# Side-chain swaps in an antibody Fv against a streptococcal DUF6429 protein

Target, a DUF6429 family protein from a Streptococcus species (possibly a single domain of the protein): MVKRSAEQAQLDLTLALMYLNRFRERLPKSWGDVKAPYQSWKDYDFDVINQLDEDALIYQSSHRAKYITLTEDGIARAKAILSELEIEDFDF

Starting Fv (heavy chain H: and light chain L:, each numbered sequentially; unprefixed residues are the target's): VH: QVQLQESGGDLVKPGGSLRLSCAASGFTFSNYVMNWVRQAPGKGLEWLSSIYTFSDDTNYADSVKGRFTISRDNAKNSLYLQMNSLRAEDTAVYYCARRGFDAETNRITAYWGQGTLVTVSS VL: QSALTQPPSASGSPGQSVTISCTGTSSDVGSRFYVSWYQQHPGKAPKLMIYEVSKRASGVPDRFSGSKSGNTASLTVSGLQAEDEADYFCSSRAAGGVRVFGGGTKLTVL

This is the structural model for those sequences.
């Protein structure tokens, strides 16, 4: 197992936690099978959030938004981190 | 496979307008933040603008704010840059771009189009 | 003048190592994780080589490495090969959420 720095771990663990705490707005069924993106509350170090944004793993609509949005790639990365740590996702 | 292809670059006079397009394929376009970046001949890269997926939020570099407008049409998988009040210093190759995660390597990568040339001269 | 300062050129012989610097401020390069490096061959779009200061992008060989100290980031290319001859640009997120690039360094393989 490759040792990662505390700073790299902070990025990885924050993203994984954002994924575990994800939520999704319910959309009207009249819209068909359109799904809202997964989001997570923005309760983390701003430098970490901004770096995850730079890497396109999340995005923020503004610095004042209370939540971030997970991208498809952010979800895939988070799942890879959870698998590496042998952590199961919630059943939904 | 992810593909981005810019078009619409042309020769225009100062004060003119031009609209660039970026055709996207190989990914769910509506799920990604998209970017415009330019490069003046023989010079470095300059980020211009980003557009987000579910909000009207856009960001612009100070050099283009008020003159350029980024937009997208998710039904057509297309990104646009409307350029008004063009100046000689806007002469550049214009790229559309995004980053992404490669699950096979567990690393970030970037996707760029080939660029389209805009020349602003008298 | 670019927002980030790079030497305009650098050179080395095959098999040698070359280091390219990128100097900014405490609000961009000096922030914790924002530095990226791009390689660009003539007529081609840039290729992401390094992100988050020191992480190699997908498909980038181990001979490319990144680091920083204070407000200066460094790209080191070891085991220099002919195909490494290219322009190299650093970038960083800056204050206010904008992104900035260096002016570029032309790397020549002698």

All structures and binding outcomes here are computed predictions, with none measured in an experiment.

## 1. H:Y32N

In CDR-H1 of the starting design, H:Y32 rests against E72 and D73 and hydrogen-bonds to D73. With asparagine there, predicted affinity rises, and this variant becomes the incumbent.

H:N32 only grazes D73. Elsewhere, H:F54 meets Y59 and L:Y34 hydrogen-bonds to N50, while L:K55 leaves Q8. The local contacts do not explain the gain, though a smaller side chain may let the other loops settle better.

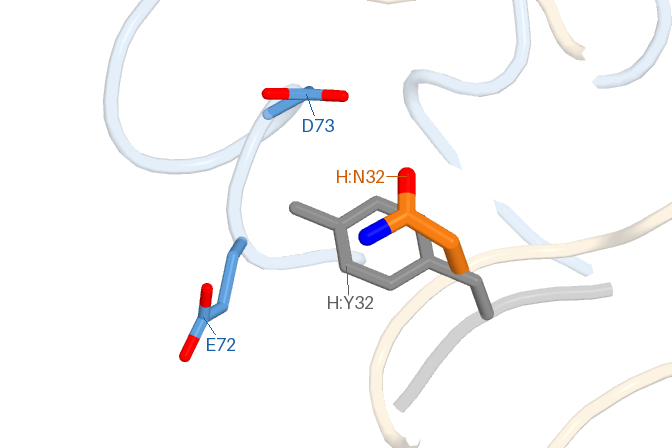
H:Y32N beside E72 and D73, with the old side chain gray, the new one orange and target residues blue. The close-ups each come from a single predicted structure, whose polar contacts are dashed; the text follows the consensus of the predictions, so the two can differ.

## 2. H:T28I, H:Y52R, L:Y51R

H:T28 in CDR-H1 brushes E72, H:Y52 in CDR-H2 lies against Y59, and framework residue L:Y51 skims D55. The modelled interaction gets much weaker, so the incumbent stays.

The variant has no reliable docking position. Trading two aromatic rings for flexible, charged arginines may disrupt packing, but the three swaps cannot be separated.

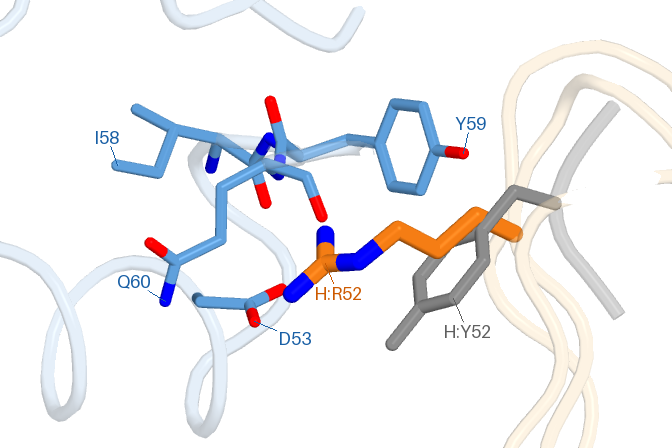
H:Y52R near D53, I58, Y59 and Q60, with the variant laid onto the earlier design's pose.

## 3. H:V33Y, H:F101Y, L:K55S

H:V33 in CDR-H1 has no steady partner in the incumbent. H:F101 in CDR-H3 sits against the helix bearing D73, A76 and R77, and L:K55 in CDR-L2 lies near the similarly charged R77. Together the swaps are predicted to improve binding, and all three carry forward.

H:Y33 just reaches D53. H:Y101 keeps the ring contacts and hydrogen-bonds to D73 through its backbone. L:S55 hydrogen-bonds to Q8, and H:N106 gains a backbone hydrogen bond to R77. Relieving repulsion near R77 plausibly helps, although no swap is tested alone.

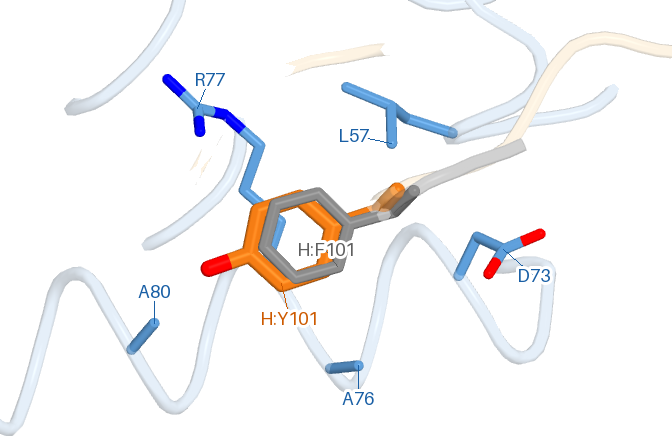
H:F101Y among L57, D73, A76, R77 and A80.

## 4. H:Y52L, H:F54A, H:Y101F

The CDR-H2 aromatics H:Y52 and H:F54 now lack consistent target contacts, while H:Y101 lies along D73, A76 and R77. Predicted affinity falls sharply, and variant 3 remains the incumbent.

H:L52 meets H63, H:A54 grazes S61, and H:F101 keeps the tyrosine's contacts while adding L57. The hydrogen bonds from H:N106 to R77 and from L:R32 to Q10 disappear. The CDR-H2 rings may help shape their loop even when they are not touching the target.

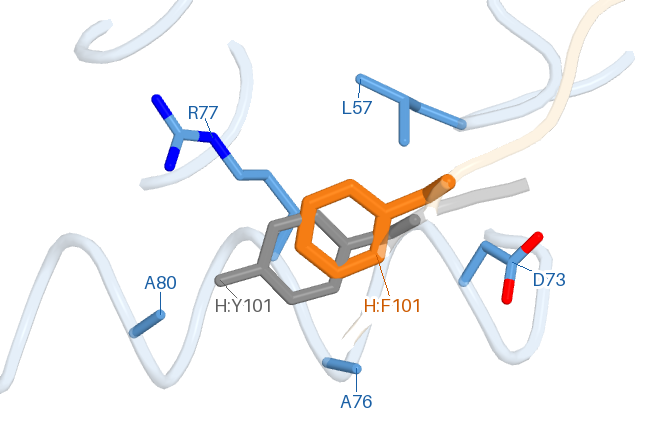
H:Y101F with L57, D73, A76, R77 and A80.

## 5. H:Y33D, H:F54V, L:Y34P

H:Y33 lightly touches D53, H:F54 has no regular partner, and L:Y34 in CDR-L1 hydrogen-bonds to D47. This combination is expected to hurt binding and is dropped.

H:V54 finds S61, but H:D33 puts a negative charge beside D53, and L:P34 loses touch with the target. Repulsion and the missing hydrogen bond are both likely costs, and proline may also distort the loop.

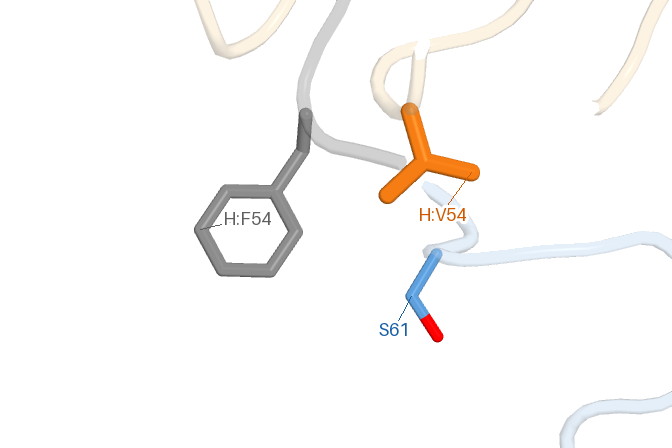
H:F54V beside S61, with the old binder laid onto the new pose.

## 6. H:Y52L, L:Y51R, L:R99K

Neither H:Y52 nor L:Y51 holds a steady contact, whereas L:R99 in CDR-L3 leans on E54 and forms a salt bridge with it. Predicted affinity decreases steeply, leaving the incumbent in place.

H:L52 again meets H63. L:R51 hydrogen-bonds to Q8 and pairs with D55, and L:K99 keeps the E54 bridge without the packing. L:F33 loses Q51. These contacts hardly explain so large a drop, but every variant so far that replaces H:Y52 fares much worse.

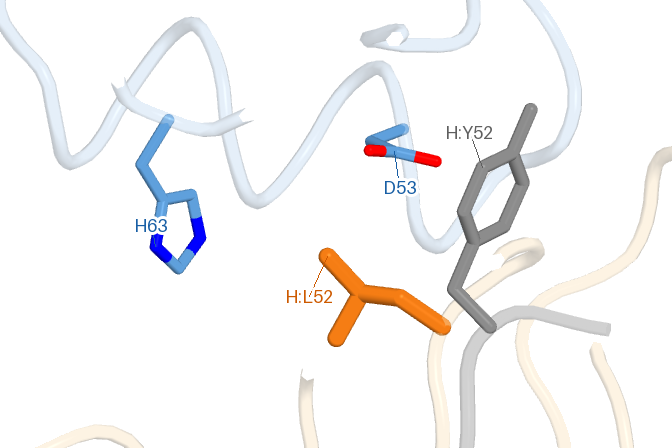
H:Y52L near D53 and H63, with the old binder laid onto the new pose.

## 7. H:Y101F, L:Y34F, L:S55K

Each of these positions carries a hydroxyl. H:Y101 lies against D73, A76 and R77, L:Y34 hydrogen-bonds to D47, and L:S55 hydrogen-bonds to Q8. The swaps are predicted to impair binding, and none is kept.

H:F101 adds L57 but loses the backbone bond to D73. L:F34 touches D47 with no hydroxyl to donate. L:K55 contacts Q8 and bridges to D12, yet brings positive charge back near R77. Lost hydrogen bonds and renewed repulsion may outweigh the new bridge.

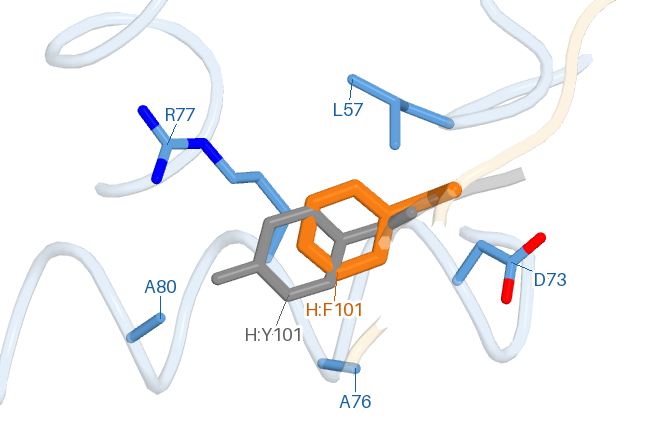
H:Y101F alongside L57, D73, A76, R77 and A80.

## 8. H:R99M, H:Y101F, L:R32Y

H:R99 in CDR-H3 forms a salt bridge with D55, and H:Y101 covers D73, A76 and R77. L:R32 in CDR-L1 bridges to D45 and hydrogen-bonds to Q10. The modelled interaction becomes far weaker, and the incumbent stands.

No dependable pose emerges. Other variants with H:F101 still dock, so suspicion falls on the lost arginines, whose neutral replacements cannot balance the target's aspartates.

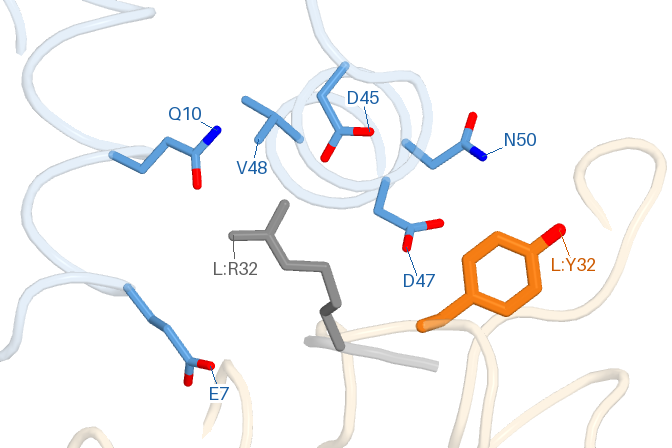
L:R32Y near E7, Q10, D45, D47, V48 and N50, with the variant laid onto the earlier design's pose.

## 9. H:T28S, H:R98S, L:E52R

H:T28 skims E72, and H:R98 at the base of CDR-H3 pairs with D73. L:E52 in CDR-L2 hydrogen-bonds to Q8 and contacts L11 and Q51, close to the negative D55. Predicted affinity falls a long way, so the variant is set aside.

Neither serine holds the target. L:R52 keeps L11 and bridges to D12 and D55, which looks favorable in isolation. Losing H:R98 may cost more, through either its salt bridge or its support of the loop.

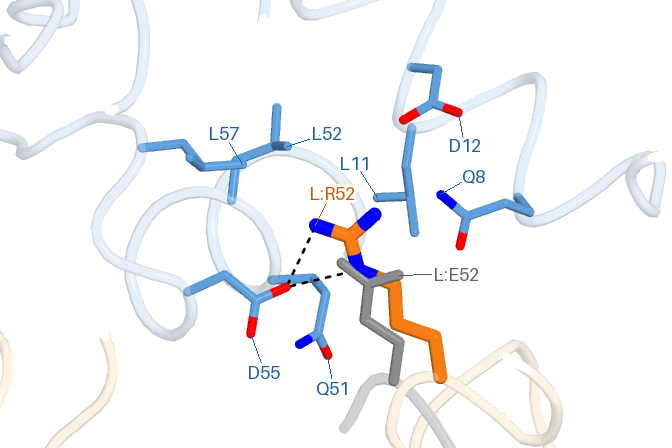
L:E52R among Q8, L11, D12, Q51, L52, D55 and L57.

## 10. H:Y101R

H:Y101 lays its ring against D73, A76 and R77, with a backbone hydrogen bond to D73. This single swap is expected to hurt binding severely and is not adopted.

The complex no longer settles into a credible arrangement, and here the cause is isolated to one position. Arginine probably repels R77 and fits the helix surface less well than a flat ring, despite the acidic D73 nearby.

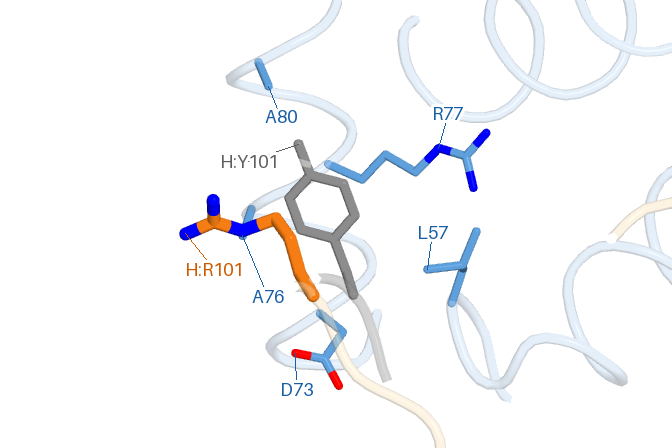
H:Y101R facing L57, D73, A76, R77 and A80.

## 11. H:R99W, H:R107F, L:R99S

H:R99 pairs with D55, L:R99 pairs with E54, and H:R107 in CDR-H3 brushes R77. Replacing all three makes predicted affinity decrease drastically, and the incumbent is unchanged.

The binder's placement is too uncertain to read contacts from. As in variant 8, removing positive charge opposite acidic residues is the likely problem, though tryptophan's bulk may contribute.

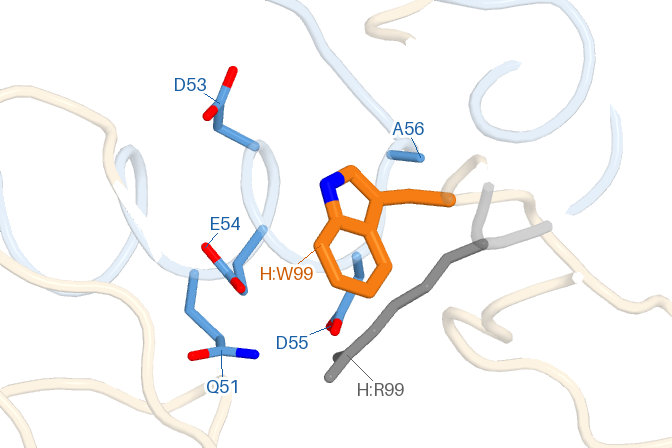
H:R99W near Q51, D53, E54, D55 and A56, with the variant laid onto the earlier design's pose.

## 12. H:Y33G, H:D57T, H:Y101F

H:Y33 grazes D53, H:D57 in CDR-H2 has no lasting contact, and H:Y101 rests on D73, A76 and R77. The trio is predicted to impair binding greatly and goes no further.

H:G33 loses contact, H:T57 hydrogen-bonds to the S61 backbone, and H:F101 preserves the tyrosine's contacts. H:F54 reaches Y59, and H:R99 adds a bridge to E54. The contacts leave the decline unexplained, although glycine may loosen CDR-H1 or leave a gap.

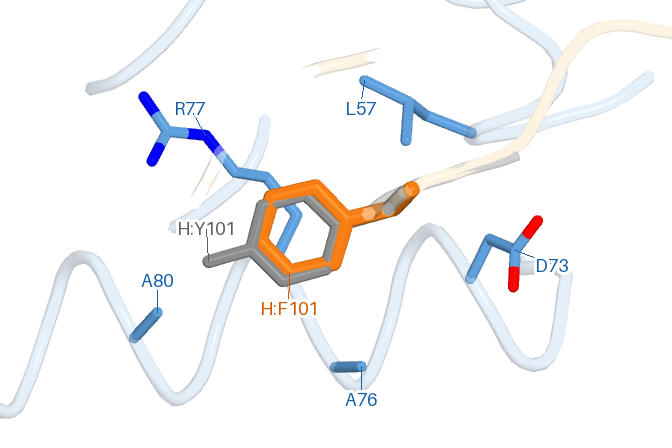
H:Y101F next to L57, D73, A76, R77 and A80.

## 13. H:N106G, L:V29I, L:Y34F

H:N106 in CDR-H3 hydrogen-bonds to R77 through its backbone. In CDR-L1, L:V29 makes no steady target contact and L:Y34 hydrogen-bonds to D47. The modelled interaction gets weaker, so variant 3 stays the incumbent.

H:G106 retains the backbone bond, and L:I29 likewise stays off the target. L:F34 touches D47 without a hydrogen bond. That loss recurs from variants 5 and 7, suggesting that the hydroxyl matters, though it is never removed alone.

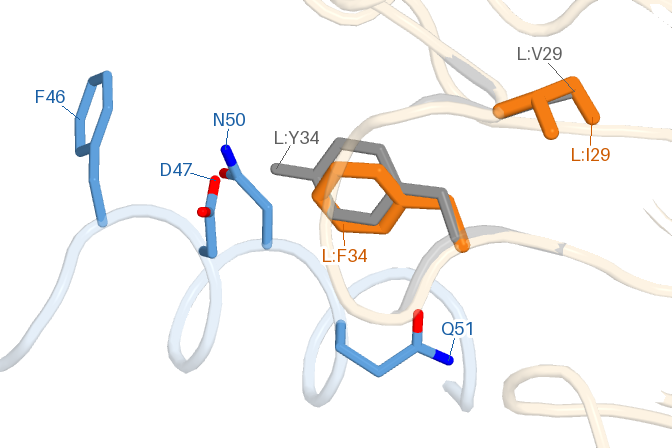
L:Y34F and L:V29I, shown with F46, D47, N50 and Q51.

## 14. H:F54L, H:G100H, L:F33I

H:F54 lacks a steady partner, and H:G100 in CDR-H3 only skims D73. L:F33 in CDR-L1 nestles among E7, L11, D47, V48 and Q51. Predicted affinity increases, making this variant the incumbent.

The pose shifts. H:L54 meets P37, H:H100 hydrogen-bonds to D73, and L:I33 withdraws from the target. L:Y34 gives up D47 and takes over most of the surface that L:F33 covered. H:Y33 now hydrogen-bonds to D53 and contacts A56, while H:N106 loses its backbone bond to R77 and H:I108 leaves L57. The gain probably reflects this overall reseating and cannot be assigned to one swap.

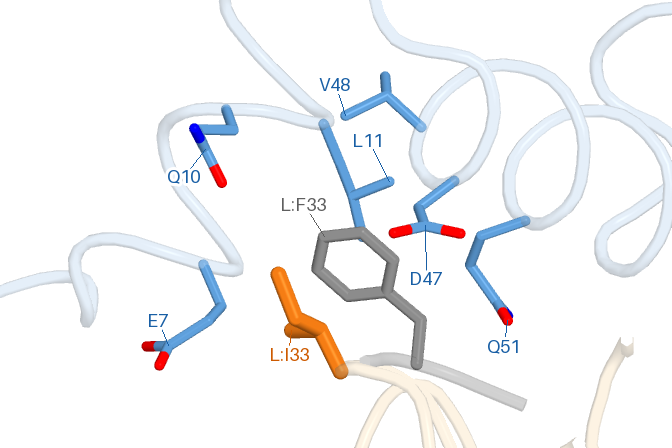
L:F33I with E7, Q10, L11, D47, V48 and Q51.

## 15. H:H100G, H:Y101F, L:Y34S

H:H100 hydrogen-bonds to D73, and H:Y101 spans L57, D73, A76 and R77. L:Y34 lies against E7, L11, V48 and Q51 and hydrogen-bonds to the E7 backbone. Predicted affinity falls markedly, and variant 14 is retained.

The pose moves again. H:G100 merely brushes D55 and A56, H:F101 loses A76 and the backbone bond to D73, and L:S34 holds only Q51. H:Y33 leaves D53 and A56 for E54. Shrinking side chains at two separate anchor points probably undermines the previous fit.

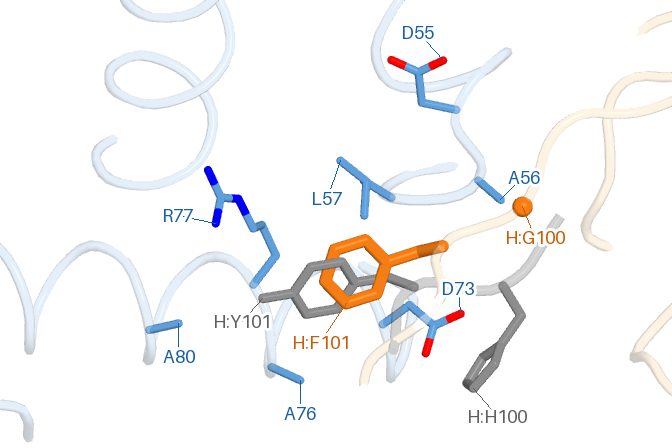
H:Y101F and H:H100G near D55, A56, L57, D73, A76, R77 and A80.

## The final design and what the target favors

Variant 14 is the best overall, with a confidently modelled interface and much higher predicted affinity than the start. It carries H:Y32N, H:V33Y, H:F54L, H:G100H, H:F101Y, L:F33I and L:K55S.

Final sequence: VH: QVQLQESGGDLVKPGGSLRLSCAASGFTFSNNYMNWVRQAPGKGLEWLSSIYTLSDDTNYADSVKGRFTISRDNAKNSLYLQMNSLRAEDTAVYYCARRHYDAETNRITAYWGQGTLVTVSS VL: QSALTQPPSASGSPGQSVTISCTGTSSDVGSRIYVSWYQQHPGKAPKLMIYEVSSRASGVPDRFSGSKSGNTASLTVSGLQAEDEADYFCSSRAAGGVRVFGGGTKLTVL

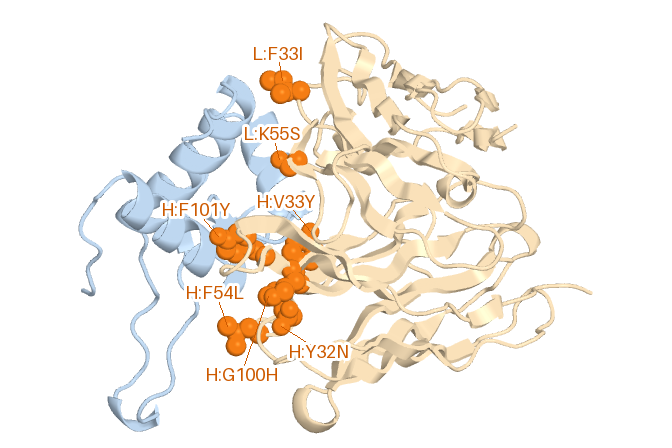
The final complex, with the target pale blue, the binder pale orange and side chains that differ from the start as orange spheres.

The predictions favor positive charge opposite the target's acidic helix. H:R99 pairs with E54 and D55, L:R93 with D53 and E54, and L:R99 with D53. Nearby, L:R32 pairs with D47 and L:K68 with E7.

Aromatic rings, tyrosines in the best design, cover the surrounding surfaces. H:Y101 lies against L57, D73, A76 and R77, beside a hydrogen-bonding histidine at H:100 that engages D73. L:Y34 covers E7, L11, V48 and Q51. H:Y33 hydrogen-bonds to D53 and joins H:Y52 around Y59, to which H:S50 and H:N59 add hydrogen bonds. Small polar residues suit H:32 and L:55.

The predictions argue most directly against arginine at H:101. With less certainty, because the swaps come in groups, they disfavor positive charge at L:55, an acid at H:33, removing the arginines that face acidic residues, and replacing H:Y52 or L:Y34. An extra salt bridge is no guarantee of better predicted binding when other anchors are lost alongside it.